Mutating a nanobody against PRTRC system protein C

The target is PRTRC system protein C from Mucilaginibacter, possibly a single domain of it: MKVNKLQRVFLHKVNGQDIRLTDPNENFTISDVQHFYGGTYPILTNAKITGPEIVNGEAQYRFETTMGTKG

The starting nanobody, numbered sequentially along its chain, is: QVQLQQSGGGLVQAGGSLRLSCAASGRTFSNYFMGWFRQAPGKEREFVGGITGGGGYTTYADSVRGRFTISRDDAKATVYLQMNSLKPEDTAVYYCATVRPRPLGGYIEPEWIWGQGTQVTVSS

Here is the predicted structure of the unmutated complex.
Amino acid sequence: MKVNKLQRVFLHKVNGQDIRLTDPNENFTISDVQHFYGGTYPILTNAKITGPEIVNGEAQYRFETTMGTKG
Amino acid sequence: QVQLQQSGGGLVQAGGSLRLSCAASGRTFSNYFMGWFRQAPGKEREFVGGITGGGGYTTYADSVRGRFTISRDDAKATVYLQMNSLKPEDTAVYYCATVRPRPLGGYIEPEWIWGQGTQVTVSS
């Protein structure tokens, strides 16, 4: 049996552009990663996380924010 | 910009307790995550546990869950590792670490900043 371990990448869209957040530690759960980056991007603390999608040999997760907008 | 100063290690009997401290200093004290790692002789450094900047989230390696507790005192810019029910297998050099985001174009990558290390020895 062969197990391939894919690098995880976490995407967060800011101003129409994806920011790629590097995996801080391979042993972190998705919730751990969310709270880890929540210190930099507080909106992520309550984001929904989708994925993974396998793209170019990476496991890509996406933070989905549902914040209402008032302009 | 952040410097970490550790204290509190030593020799303790199995079943005993020890508390490690990690004080952050520097002009910027914005800590996004504070973690503890350990390295036993001949082994790779392993994650022990961590706490977020606001203190609302903690995580632990399975090997220490239920025995170790991480807390922080933001007024003193200090993170603690309370180690209870110590076993000889817990013998290691313990490192505190913090991480800051490092922007690289379209990426944010973690830059780990390490304390000096503290020896913990648990005798049987």

All structures and changes in binding described here are computed, and none has been checked by experiment.

The first variant combines Y32V and F33R in CDR1 with W112R in CDR3. The binder's Tyr32 has no consistent contact, while Phe33 lies against target Phe28 and Phe36, and Trp112 against target Pro24. Predicted binding is weaker, so the starting sequence remains the working design, the best so far. No reliable bound structure emerges. Putting charges on nonpolar surfaces is a plausible cause, though the mutations cannot be separated.

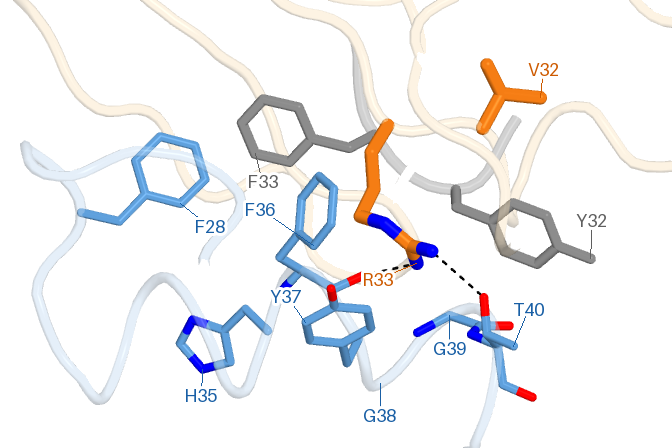
F33R and Y32V near target Phe28 and Phe36, with old side chains gray, new ones orange and target residues blue. These views use one predicted model apiece and draw its polar contacts as dashes; the text follows the consensus of the predictions, so the two can differ.

Next come Y32N, T59K and E109D. In CDR2, Thr59 hydrogen-bonds to target Asp32; in CDR3, Glu109 rests on target Thr22. The variant ranks about the same and is set aside. Lys59 forms a salt bridge with Asp32 and Asp109 hydrogen-bonds to Thr22, but the binder's Tyr57 loses its bond to target Ser31, so gains and losses may cancel.

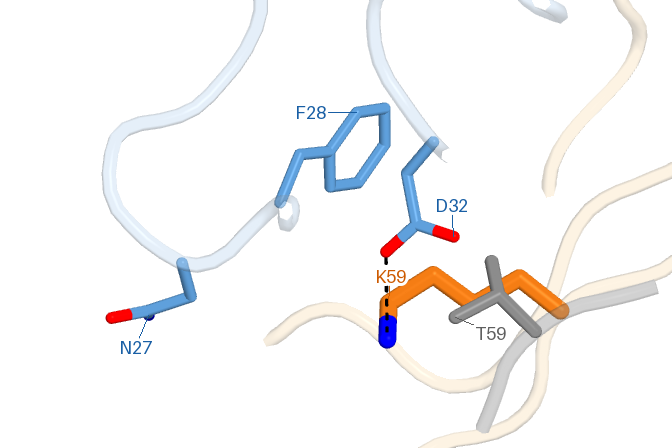
T59K beside target Phe28 and Asp32.

Y57D replaces the CDR2 tyrosine that hydrogen-bonds to target Ser31 and Asp32 and leans on His35. Computed binding goes down, and the tyrosine stays. The variant cannot be placed with confidence, but aspartate probably both removes useful ring contact and repels Asp32.

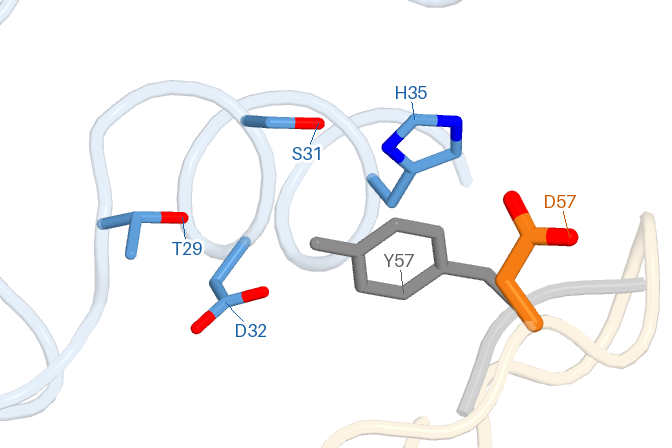
Y57D laid onto the earlier design's pose, near target Ser31, Asp32 and His35.

E109T shortens and neutralizes the CDR3 side chain resting on target Thr22. Predicted binding is stronger, and this becomes the working design. Thr109 only grazes Thr22, so the contacts do not explain the gain.

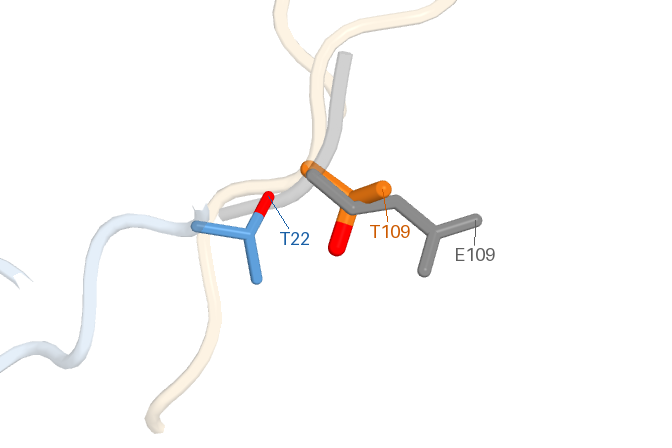
E109T beside target Thr22.

F33M, V99I and Y107I are tested together. Phe33 and CDR3's Val99 both meet target Phe36, and Tyr107 lies along target Arg20. This variant ranks far worse and is dropped. No dependable complex is predicted. The new side chains are all hydrophobic, which suggests that shape matters too, though no single mutation can be blamed.

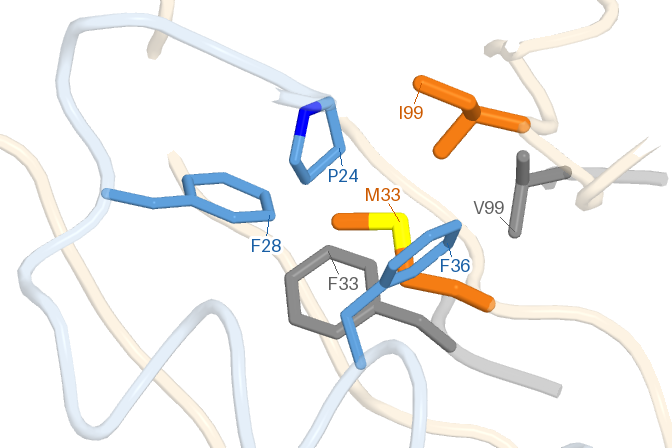
F33M and V99I near target Pro24, Phe28 and Phe36.

P101F replaces a CDR3 proline that touches target Thr40. Computed binding goes up, and the mutation joins the working design. The new ring reaches Phe36 and Tyr37 on the target's helix, and burying these aromatic surfaces likely accounts for the gain. The binder's Tyr107 also picks up target Val9 and Glu58.

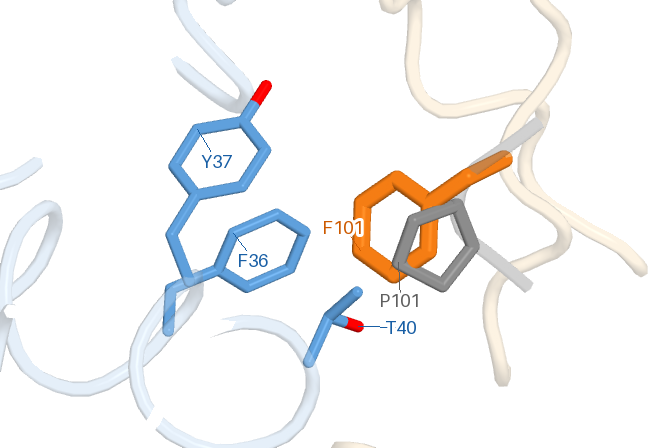
P101F with target Phe36, Tyr37 and Thr40.

The next variant carries T52I in CDR2 with G106L and Y107E in CDR3. Thr52 contacts target His35, Gly106 brushes target Arg20, and Tyr107 touches target Val9, Arg20 and Thr22 while hydrogen-bonding to Glu58. It ranks better, and all three are carried forward. Ile52 extends to target Phe36, while Leu106 covers target Gln17 and Ile19 and makes a backbone hydrogen bond with Arg20. Glu107 gives up Val9 and Glu58 but stays beside Arg20, whose charge may suit it. Added nonpolar burial could explain the result, but the credit belongs to the set.

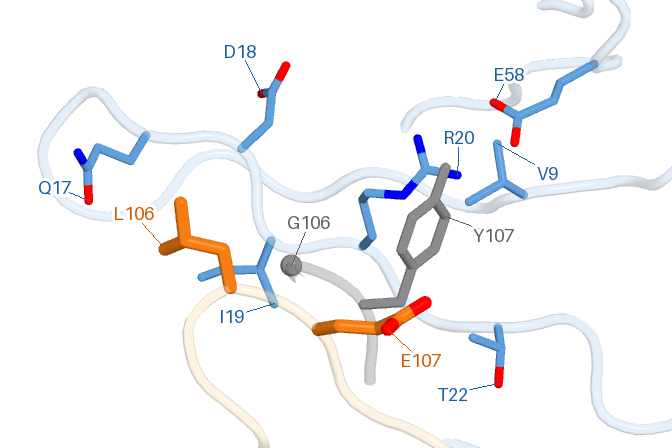
Y107E and G106L near target Gln17, Ile19, Arg20 and Thr22.

I52M lengthens the side chain lying against target His35 and Phe36. Predicted binding is essentially unchanged, so isoleucine is retained. Methionine additionally reaches target Phe28 and Asp32, and the cost of ordering its flexible chain may offset that extra contact.

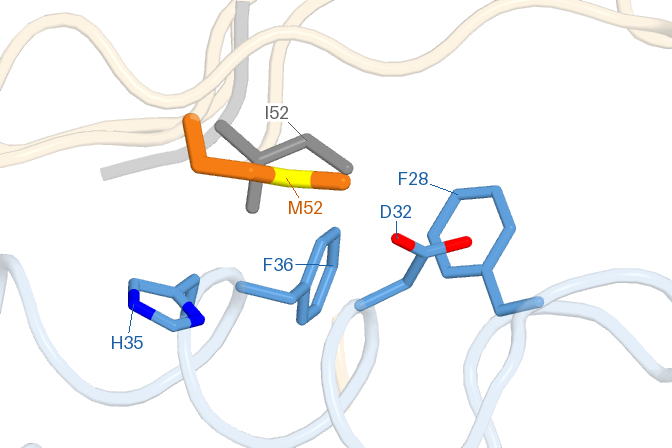
I52M among target Phe28, Asp32, His35 and Phe36.

P103I alters a CDR3 proline with no lasting target contact. Predicted binding is stronger, and the working design takes on Ile103. It only skims target Tyr41, which hardly explains the improvement; removing proline may instead let the loop settle more comfortably.

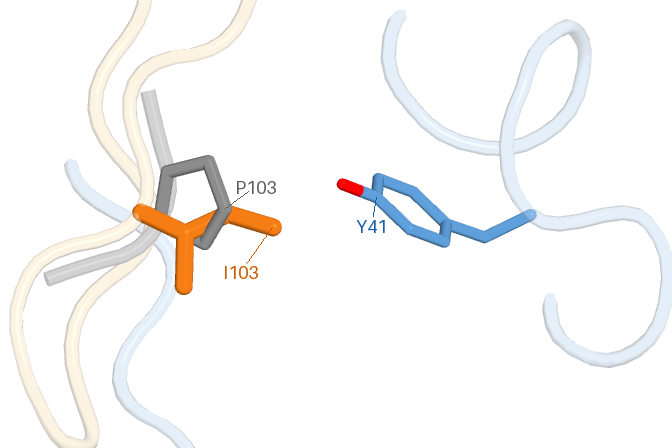
P103I near target Tyr41.

F101S puts a small polar residue in place of the ring that now touches target Phe36, Tyr37, Thr40 and Tyr41. Computed binding goes down sharply, so Phe101 stays. Serine hydrogen-bonds to Thr40, but this appears a poor substitute for covering the aromatic patch.

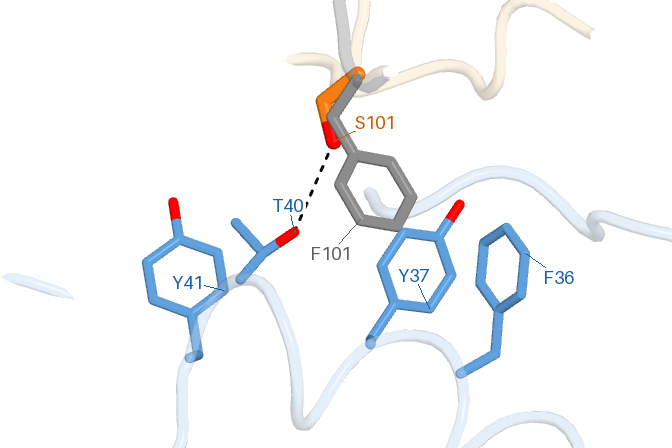
F101S with target Phe36, Tyr37, Thr40 and Tyr41.

N31T and F33Y in CDR1 are combined with G53P in CDR2. Asn31 grazes target Gly39 and Thr40, Phe33 meets target Phe28 and Phe36, and Gly53 has no regular partner. The ranking hardly moves, and none is kept. Pro53 gains Gly39, but Tyr33 leaves Phe28 and the binder's Ile52 leaves Phe36, apparently an even trade.

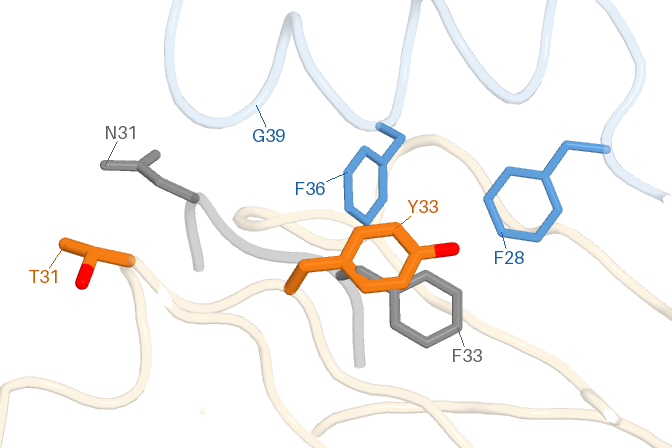
F33Y and N31T near target Phe28, Phe36 and Gly39.

Y57F, T59A and F101W follow. Tyr57 and Thr59 both hydrogen-bond to target Asp32, and Phe101 covers the aromatic patch. Predicted binding is much weaker, and the working design stands. Trp101 keeps most of the patch and hydrogen-bonds to target Thr40, though it misses Tyr41. Neither Phe57 nor Ala59 can bond to Asp32, and stripping that carboxylate of its partners is a likely cost, although tryptophan may contribute.

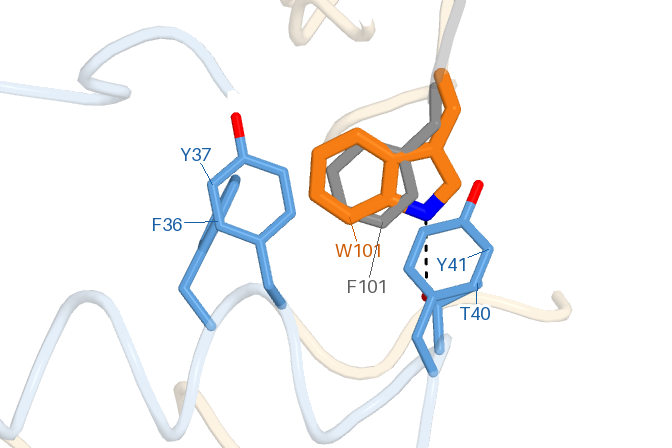
F101W against target Phe36, Tyr37, Thr40 and Tyr41.

G56D adds a charge at a CDR2 position with no steady partner on the target. Computed binding stays about level, and glycine is kept. The aspartate finds no partner either, presumably facing solvent.

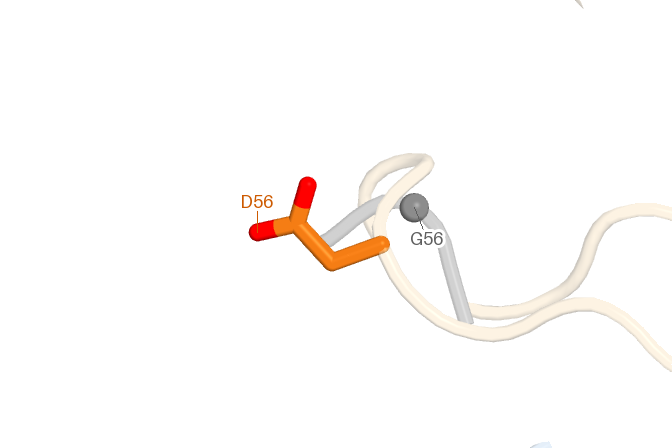
G56D, with no target residue close enough to be drawn.

F33Y and G53P return, now with L104E in CDR3. Phe33 touches target Phe28 and Phe36, whereas Gly53 and Leu104 stay clear of the target. The variant ranks about the same and is not adopted. Again Pro53 meets target Gly39 as Tyr33 loses Phe28, and Glu104 engages nothing, so the changes seem to rearrange contacts without net benefit.

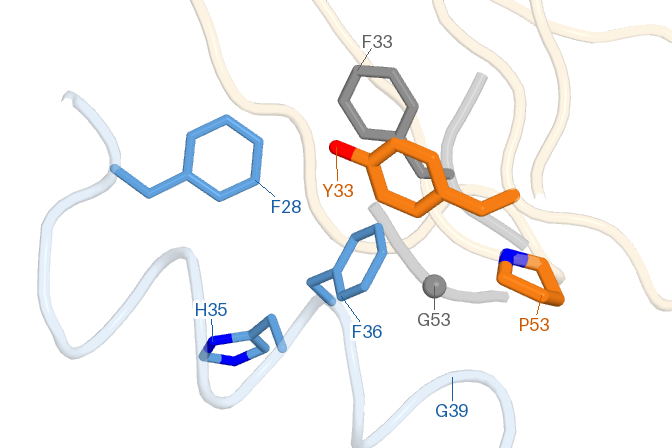
F33Y and G53P near target Phe28, His35, Phe36 and Gly39.

G53D, V99L and E107L come next. Gly53 is free of steady contact, Val99 touches target Phe36, and Glu107 lies against target Arg20 and Thr22. Computed binding goes down, and the set is discarded. Asp53 brushes target His35 and Gly39, Leu99 keeps Phe36, and Leu107 keeps only Arg20, while the binder's Trp112 slips off Phe36. Disturbed packing or the loss of a charge near Arg20 could be responsible.

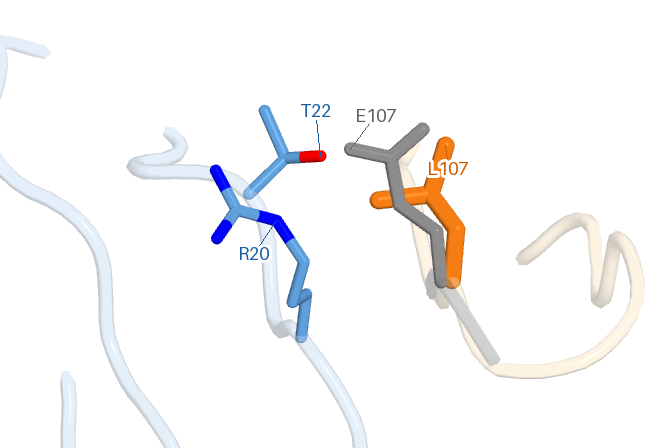
E107L beside target Arg20 and Thr22.

L106I shifts the branch point of the side chain covering target Gln17 and Ile19. Predicted binding is much the same, and leucine remains. Isoleucine preserves those contacts and the backbone bond to target Arg20, suggesting that either shape fits this strand.

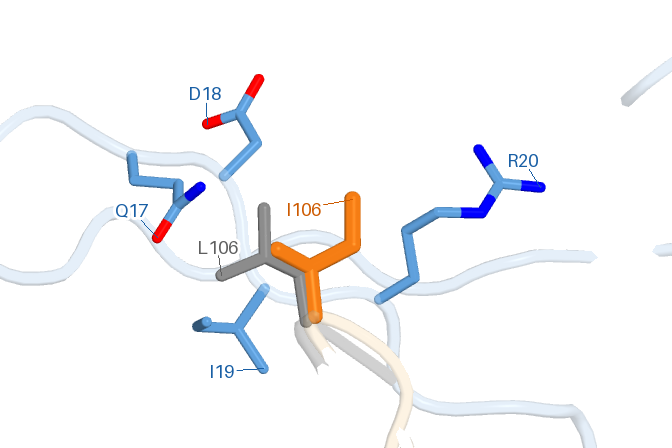
L106I along target Gln17, Asp18, Ile19 and Arg20.

I103K makes a charged residue of the isoleucine that skims target Tyr41. It ranks about level, so Ile103 is retained. Lysine makes no steady contact, which supports the idea that the earlier gain came from losing proline.

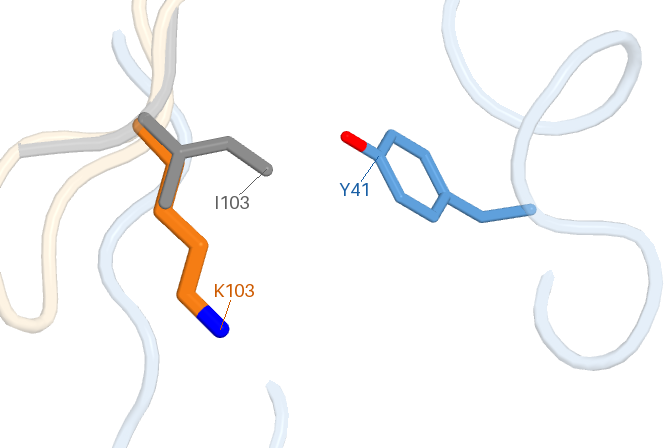
I103K near target Tyr41.

N31Y and T59N are tried with F101S. Asn31 grazes target Gly39 and Thr40, Thr59 bonds to target Asp32, and Phe101 sits on the aromatic patch. The variant ranks far worse and is dropped. Tyr31 finds no partner, Asn59 preserves the Asp32 bond, and Ser101 only brushes target Phe36. Since F101S alone brings a large predicted loss, it is probably the main cause.

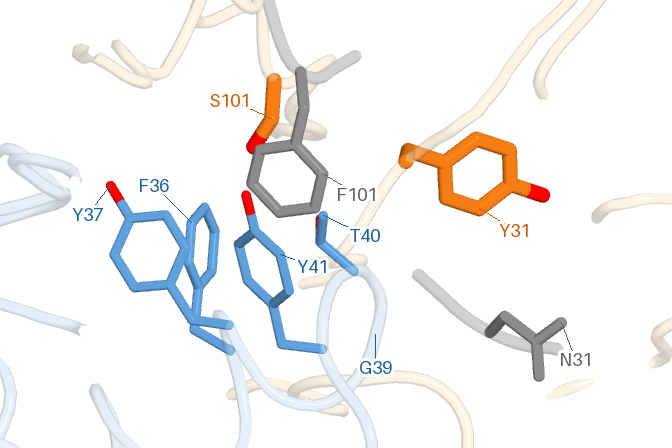
F101S and N31Y near target Phe36, Tyr37, Gly39, Thr40 and Tyr41.

The best design overall carries T52I, P101F, P103I, G106L, Y107E and E109T. It ranks far better than the start, and its interface is predicted with confidence.

Its sequence is: QVQLQQSGGGLVQAGGSLRLSCAASGRTFSNYFMGWFRQAPGKEREFVGGIIGGGGYTTYADSVRGRFTISRDDAKATVYLQMNSLKPEDTAVYYCATVRFRILGLEITPEWIWGQGTQVTVSS

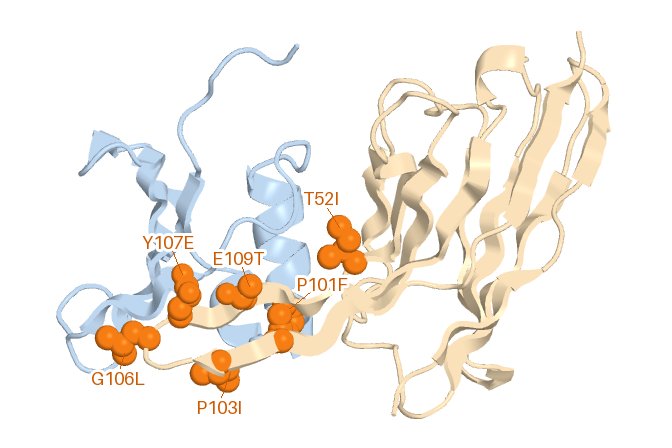
The final complex, with the target pale blue, the binder pale orange and side chains that differ from the start as orange spheres.

The predictions favor a binder that covers the target's aromatic surface with well-fitted nonpolar side chains. The clearest case is phenylalanine at binder position 101, against target Phe36, Tyr37, Thr40 and Tyr41. The binder's Phe33, Ile52, Val99, Pro110 and Trp112 also gather around Phe36, and framework Phe47 meets target Phe28. Position 52 accepts methionine as well as isoleucine.

Target Asp32 appears to want hydrogen-bond donors, supplied by the binder's Tyr57 and Thr59. Along the target's strand, binder residues 106 and 108 pair through their backbones with Arg20 and the adjoining Thr22, while leucine or isoleucine at 106 and isoleucine at 108 cover Ile19. Glutamate at 107 is compatible with Arg20, though never tested alone. The predictions also prefer threonine to glutamate at 109, and isoleucine or lysine to proline at 103.

They argue against serine at 101 and aspartate at 57. Less certainly, because those mutations came in groups, they discourage removing both donors to target Asp32 or replacing the binder's rings at 33 and 112 with charged side chains.